# Redesigning a minibinder against a DNA repair methyltransferase

The target is methylated-DNA--protein-cysteine methyltransferase from a Thermoprotei archaeon.

Target sequence: MFVEAILKAAQGERVLEEPLLLKLRRLCSFSKITRLVYLTLATIPRGKATTYRALASVFGLSPRIVGFLMSRNPYPVLIPCHKVVKSDRSVGGYMGSLEFSSIKIELLRLEGVRVIGQKVDSRDLLNTRDLMQFIERGLELARILETKLTF

Starting binder: QDKLFLERLKRFSENVEEGKLSVEEVFETYIELSDSTDSPKSRVRAAAMFLKRLKQALAREEAKQ

Predicted structure:
């Protein structure tokens, strides 16, 4: 079971089933909206990415605030902040620094997102409307955390 | 603090290289490392080791094909 979850994570598939989700205790220290941003991001399918602007628009935040949230992600890879790139399709920094951009590109490619010359192919980018379909699943995951873990 | 995180990261790296950790133990160790720091750079270091292990697991599965 966990082996299968690890292989799916390596391929960028959704892996936050309840047993693993309940181990991510640092998520409980964030506001409800921040948890929803992280958990919705974790529902984005393999081979797809999005932008700071699109994610910000979904949640009524600024792209700069979304960038800050990505840099403060407590569980990189498991919460796939590497899937959030700039509006011009450039990959940008990872966890608040350009020095880690190569790791971000590697993670994107591992899950089948097409990256050429540090830019993501536009066909792999989800816009605001596309992201709306994943909010309901993100809300479900957030409810599980709020119900099952003491804050 | 940072010294404790670096000791744990070094131990994690050694255990991965020596093949001592099951896939489940790798997940749990990664979560523990990430829980032990607020530093984005430290989290990337832990994530890089986690990714190395995930790639090894994926390569073994592909070799079975």
């Amino acid at each position: 079971m966990f082996v299968e979850a690890i292989l799916k994570a390596a391929q960028g598939e959704r892996v936050l089933e309840e047993p693993l989700l309940l181990k991510l205790r640092r998520l409980c220290s964030f506001s409800k909206i921040t948890r929803l941003v992280y958990l919705t991001l974790a529902t984005i399918p393999r081979g797809k990415a999005t932008t700071y602007r699109a994610l910000a628009s979904v949640f009524g935040l600024s792209p700069r605030i979304v960038g800050f949230l990505m840099s403060r992600n407590p569980y990189p890879v498991l919460i796939p902040c590497h899937k959030v790139v700039k509006s011009d399709r450039s990959v940008g920094g990872y966890m608040g620094s350009l020095e880690f951009s190569s790791i971000k590109i590697e993670l994107l490619r591992l899950e089948g997102v097409r990256v050429i010359g540090q830019k993501v192919d536009s066909r792999d980018l989800l816009n605001t409307r596309d992201l709306m379909q994943f909010i309901e699943r993100g809300l479900e995951l957030a409810r599980i955390l709020e119900t099952k873990l003491t804050f | 603090q940072d010294k404790l995180f670096l000791e744990r990261l070094k131990r994690f790296s050694e255990n991965v290289e020596e093949g001592k950790l099951s896939v489940e133990e790798v997940f749990e160790t990664y979560i523990e490392l990430s829980d032990s720091t607020d530093s984005p750079k430290s989290r990337v270091r832990a994530a890089a080791m986690f990714l190395k292990r995930l790639k090894q697991a994926l390569a073994r599965e592909e070799a079975k094909q």

All structures and outcomes here are computed predictions of the binding interface, not measurements.

## Mutant 1

Problem: Binder Y30 hydrogen-bonds to target P76's backbone and contacts L78; binder L54 meets target I6, and E61 has no steady partner. Is Y30R/L54E/E61A predicted to bind more strongly or more weakly than the baseline, our best design so far?

Solution: Far more weakly, with no reliable pose. Two new charges facing nonpolar residues may be responsible.

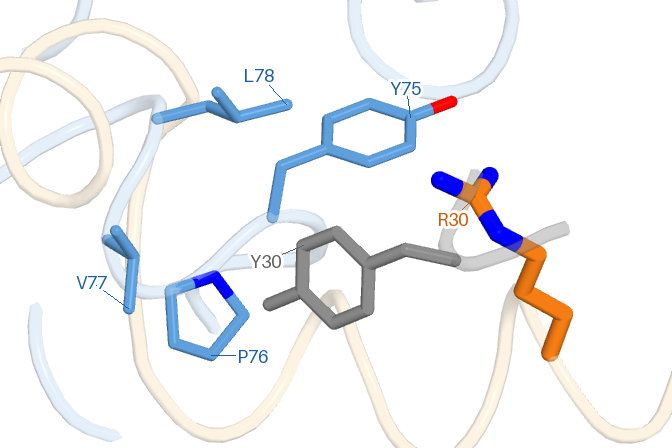
Y30R overlaid on the baseline pose near target P76 and L78, with old side chains gray, new ones orange and target residues blue. Dashes in these pictures mark polar contacts in a single prediction; a bond that most other predictions lack is treated as absent in the text.

## Mutant 2

Problem: Binder K41 pairs with target E99 and touches F100, L54 meets I6, and S36 lacks a partner. Does S36F/K41E/L54P leave predicted binding intact?

Solution: No, it severely impairs it, leaving placement uncertain. Glutamate could repel E99, and proline could disrupt helix 3.

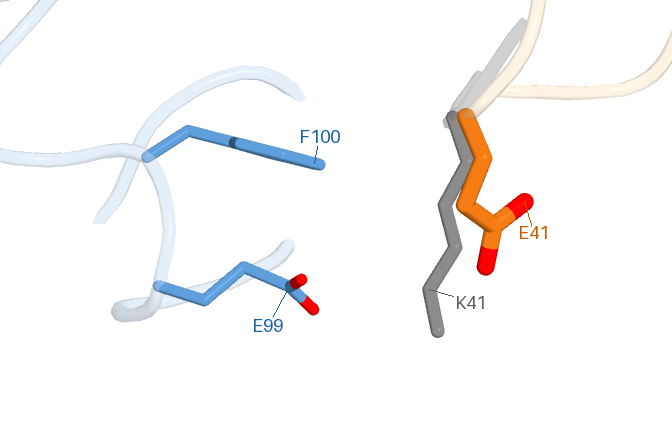
K41E overlaid on the baseline pose beside target E99 and F100.

## Mutant 3

Problem: Binder I31 nestles against target K23, L24 and L78, P40 meets M95, and A48 grazes I103. Should we worry about I31W/P40T/A48F?

Solution: Yes, binding is predicted to worsen greatly, and no dependable pose emerges. The two bulky rings may not fit.

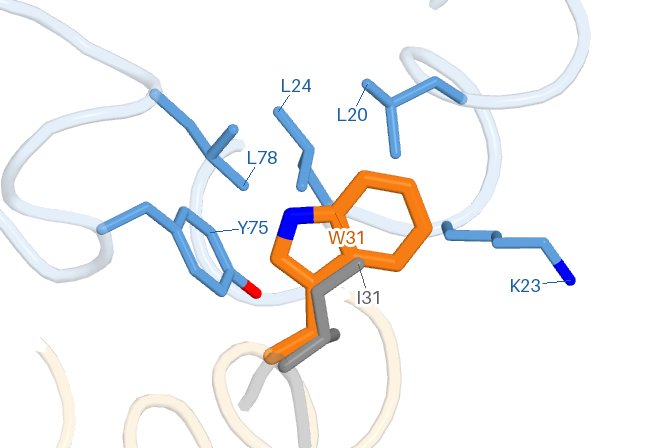
I31W overlaid on the baseline pose near target K23, L24 and L78.

## Mutant 4

Problem: Binder Y30 holds target P76 and L78, S34 touches Y75, and D38 pairs with R26. Which way does Y30L/S34W/D38Y shift predicted affinity?

Solution: Sharply downward. W34 contacts Y75 and hydrogen-bonds to P76, but L30 loses steady contact and Y38 merely rests against R26. The gain probably cannot repay the lost tyrosine contacts and salt bridge.

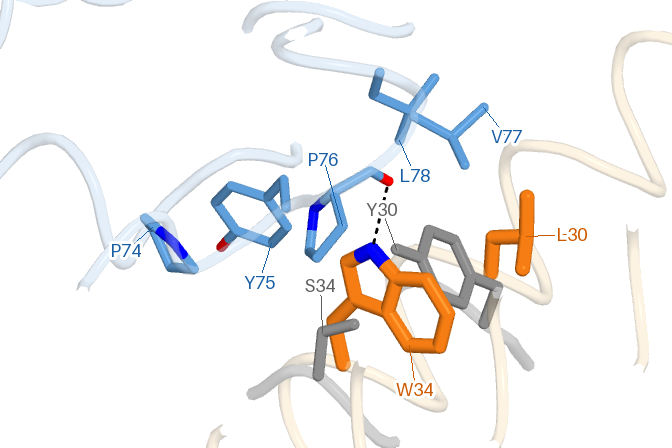
S34W and Y30L beside target Y75, P76 and L78.

## Mutant 5

Problem: Binder I31 contacts target K23, L24 and L78, L58 touches Q11, and S36 is unpartnered. Does I31E/S36Y/L58H make a better or worse binder?

Solution: A much worse one is predicted, without a trustworthy pose. Burying glutamate against leucines is a plausible cost.

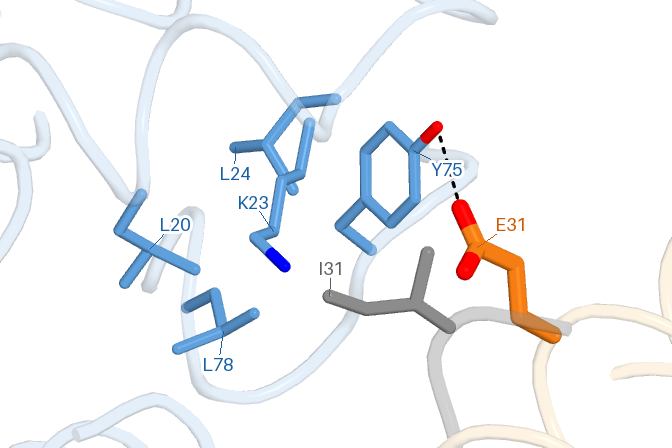
I31E with target K23, L24 and L78.

## Mutant 6

Problem: Binder V44 sits against target Y94, M95 and F100, I31 against K23, L24 and L78, and L54 against I6. How would I31P/V44E/L54M fare?

Solution: Likely far worse, with its position unresolved. Proline may distort helix 2, while glutamate poorly suits V44's nonpolar surroundings.

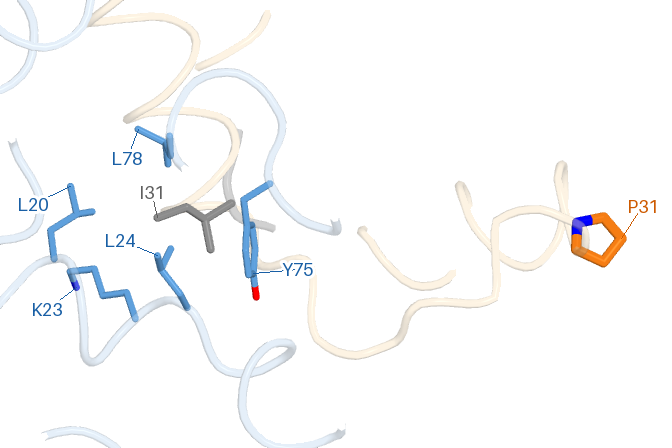
I31P overlaid on the baseline pose near target L24 and L78.

## Mutant 7

Problem: Binder F27 contacts target I6, L20 and L78, E28 pairs with K23, and L58 touches Q11. Is F27L/E28D/L58K stronger or weaker?

Solution: Neither; predicted binding is equivalent, and the baseline stays. L27 and D28 keep their partners, presumably because their chemistry is conserved. K58 reaches target L110 but approaches the like-charged R46.

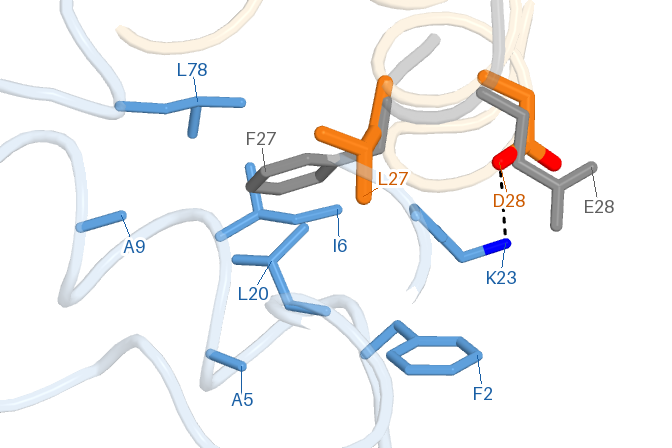
F27L and E28D near target I6, L20, K23 and L78.

## Mutant 8

Problem: Binder E24 touches target F2, L51 meets E106 and L107, and L54 meets I6. Does binding survive E24D/L51I/L54K?

Solution: No, it is predicted to deteriorate badly, with no credible pose. Lysine beside nonpolar I6 is one suspect.

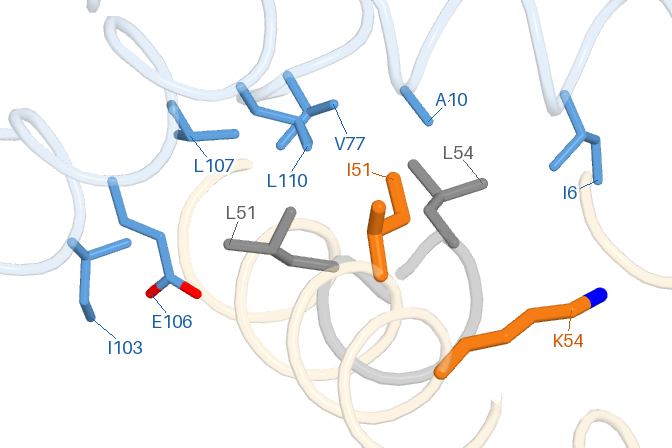
L51I and L54K overlaid on the baseline pose near target I6, E106 and L107.

## Mutant 9

Problem: Binder V44 contacts target Y94, M95 and F100, A47 brushes P76 and V77, and F50 covers V77 and L78. Is V44R/A47V/F50L cause for concern?

Solution: Yes, binding is predicted to worsen. R44 adds a hydrogen bond to M95 and V47 contacts P76, V77 and Y94, but L50 shifts to I6. Losing the ring, or placing charge among nonpolar residues, may outweigh those gains.

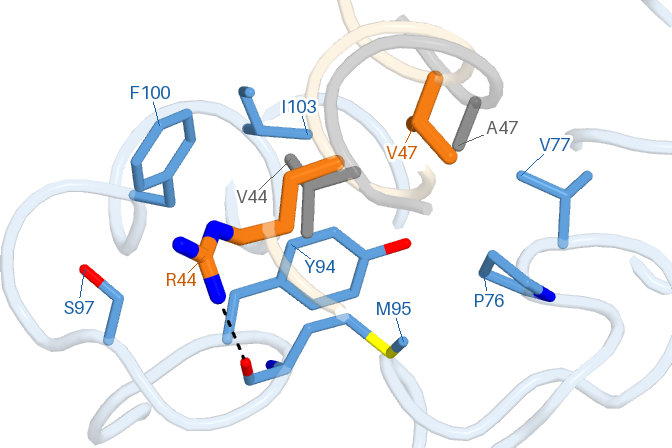
V44R and A47V near target P76, V77, Y94, M95 and F100.

## Mutant 10

Problem: Binder R43 hydrogen-bonds to target R72's backbone, contacts P74, P76 and M95, and lies near positive R26. Binder K10 and T29 lack steady partners. Where does K10D/T29I/R43K move affinity?

Solution: Likely upward, making this the new baseline. K43 keeps that packing, still near R26, and now bonds to P74's backbone, as does binder S34. Lysine may fit better, though D10 and I29, still unpartnered, could contribute indirectly.

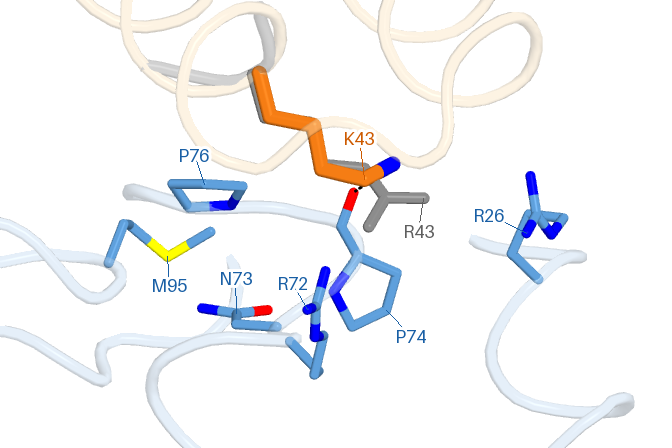
R43K among target R26, R72, P74, P76 and M95.

## Mutant 11

Problem: Binder V23 contacts target V3, I6 and L7; F27 spans F2, I6, L20, K23 and L78; S34 bonds to P74 and touches Y75. Is V23R/F27L/S34L better or worse?

Solution: Worse, by prediction. R23 moves to M1 and F2, L27 only grazes L78, and L34 meets Y75 and P76. Since mutant 7 tolerates F27L, arginine may be unsettling this nonpolar patch.

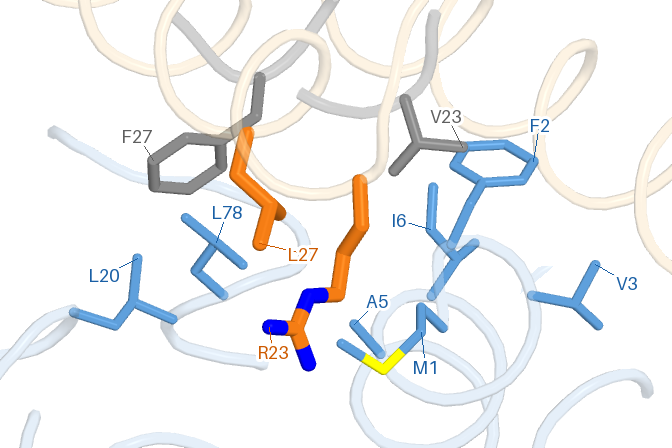
F27L and V23R near target M1, F2, I6 and L78.

## Mutant 12

Problem: Binder V23 contacts target V3, I6 and L7, and F50 covers I6, V77 and L78. Binder D35 pairs with target R25 and hydrogen-bonds to R26 and Y75. How would V23A/D35T/F50Y compare?

Solution: Likely far worse. A23 scarcely reaches I6, Y50 retains only L78, and T35 loses the salt bridge and the Y75 hydrogen bond. Thinner packing and the missing carboxylate probably both matter.

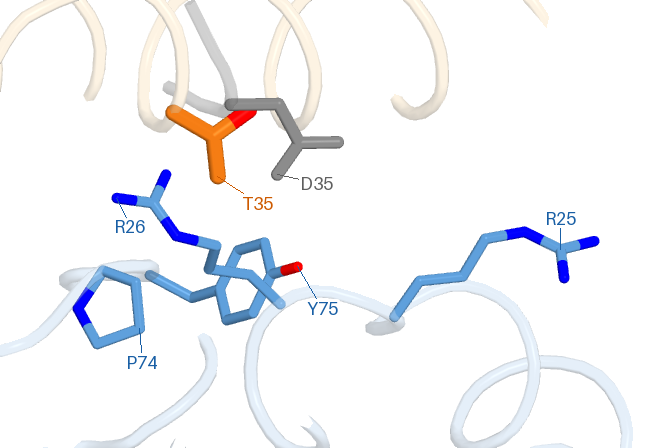
D35T beside target R25, R26 and Y75.

## Mutant 13

Problem: Binder E28 pairs with target K23, I31 now touches Y75, and T37 brushes R26. Is E28Q/I31Q/T37L stronger or weaker?

Solution: Much weaker in the prediction, which finds no convincing pose. The glutamines remove a charge and a nonpolar side chain, and either loss could hurt.

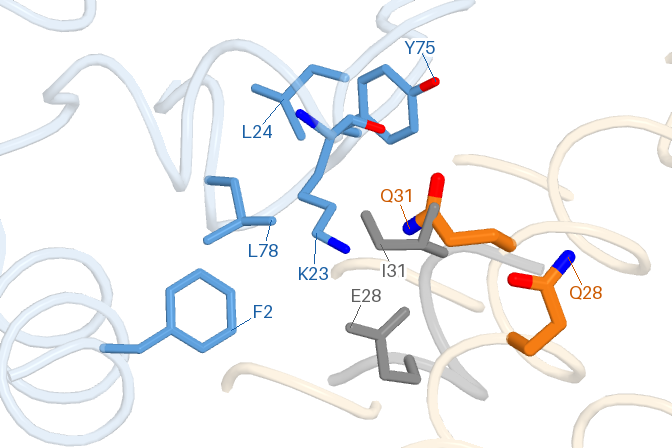
I31Q and E28Q overlaid on the baseline pose near target K23 and Y75.

## Mutant 14

Problem: Binder D38 pairs with target R26, P40 contacts R72 and M95, and L58 touches L7 and Q11. Does D38E/P40N/L58M preserve binding?

Solution: No, predicted binding falls steeply. Yet E38 keeps the salt bridge, N40 bonds to the S71 and M95 backbones, and M58 meets L7 and A10. Binder V23 and F27 lose some packing, but contacts hardly explain so large a drop.

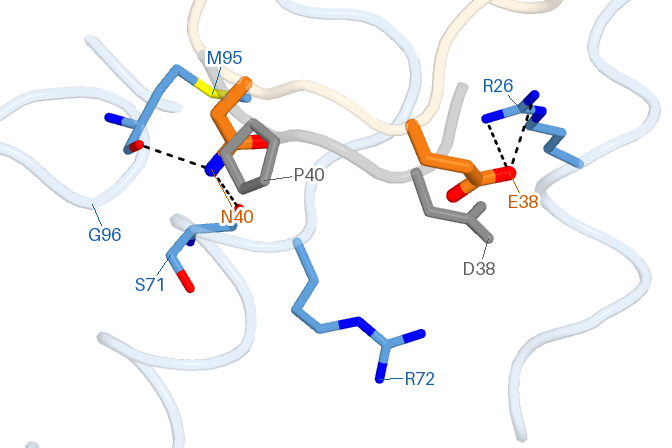
P40N and D38E near target R26, S71 and M95.

## Mutant 15

Problem: Binder S34 bonds to target P74 and touches Y75, while E14 and M49 lack steady partners. Might E14D/S34L/M49V wreck binding?

Solution: No, it is predicted to enhance it and becomes the baseline. L34 trades the hydrogen bond for packing against Y75 and P76, and binder I31 returns to K23, L24 and L78. Leucine plausibly suits those rings, but S34L also appears in the weaker mutant 11, and the still unpartnered D14 and V49 may contribute.

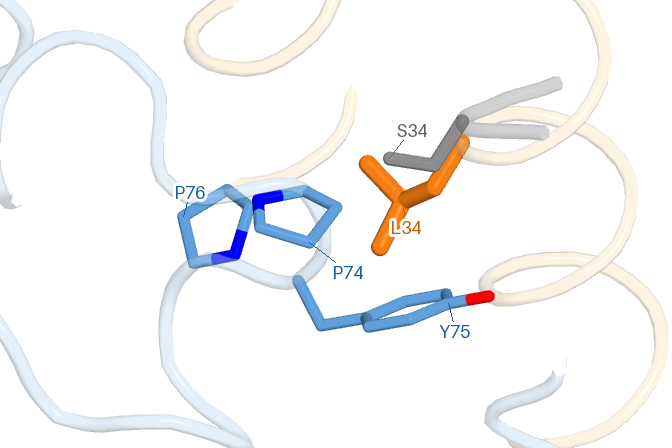
S34L beside target P74, Y75 and P76.

## Mutant 16

Problem: Binder K41 touches target F100, F50 covers V77 and L78, and R60 is unpartnered. Which way does K41H/F50Y/R60A move affinity?

Solution: Neither; it is likely unchanged, so the baseline stays. H41 keeps F100 and Y50 keeps V77. Tyrosine seems tolerable here, suggesting that mutant 12 suffers mainly from its other replacements.

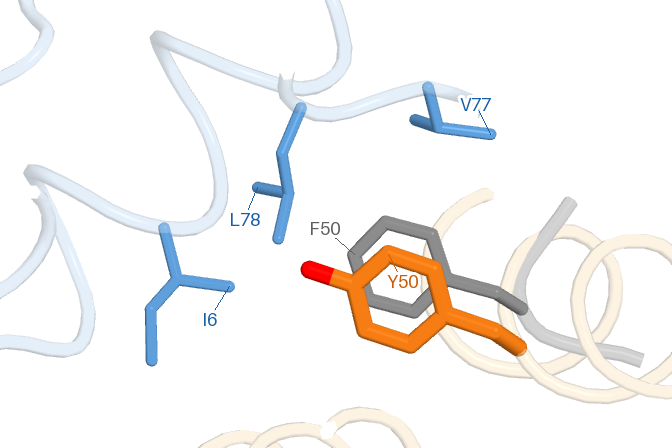
F50Y near target I6, V77 and L78.

## What the predictions favor

The best design is mutant 15, which carries K10D/E14D/T29I/S34L/R43K/M49V. It has a confidently modelled interface and is predicted to bind far better than the start.

Final binder: QDKLFLERLDRFSDNVEEGKLSVEEVFEIYIELLDSTDSPKSKVRAAAVFLKRLKQALAREEAKQ

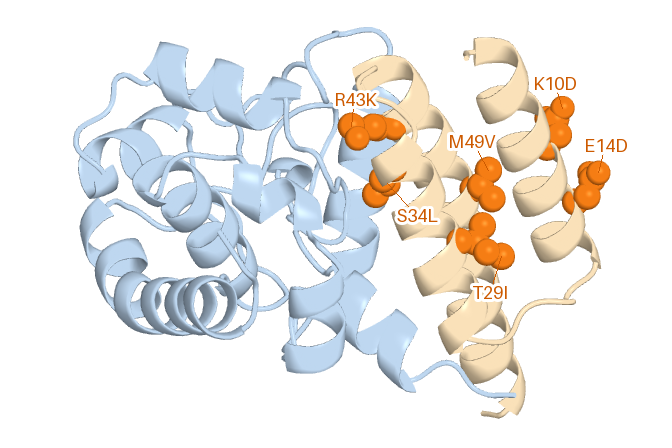
The final complex, with the target pale blue, the binder pale orange and changed side chains as orange spheres.

Because replacements always come in threes, each preference is an inference. The predictions favor nonpolar side chains at binder positions 23, 27, 31 and 54, covering target I6, L20, L24 and L78, with V44 against target Y94, M95 and F100, L51 against L107, and an aromatic ring at 50 over V77. Around the target's P74–P76 loop, they favor binder Y30 and K43 for backbone hydrogen bonds and L34 for packing. Binder D35 and D38 supply carboxylates suited to target Y75 and R26.

The predictions argue against charges on the nonpolar patches, new prolines within helices, and shrinking V23. Binder I31, L54 and P40 are best left alone, since every mutant that alters them is predicted to bind far worse.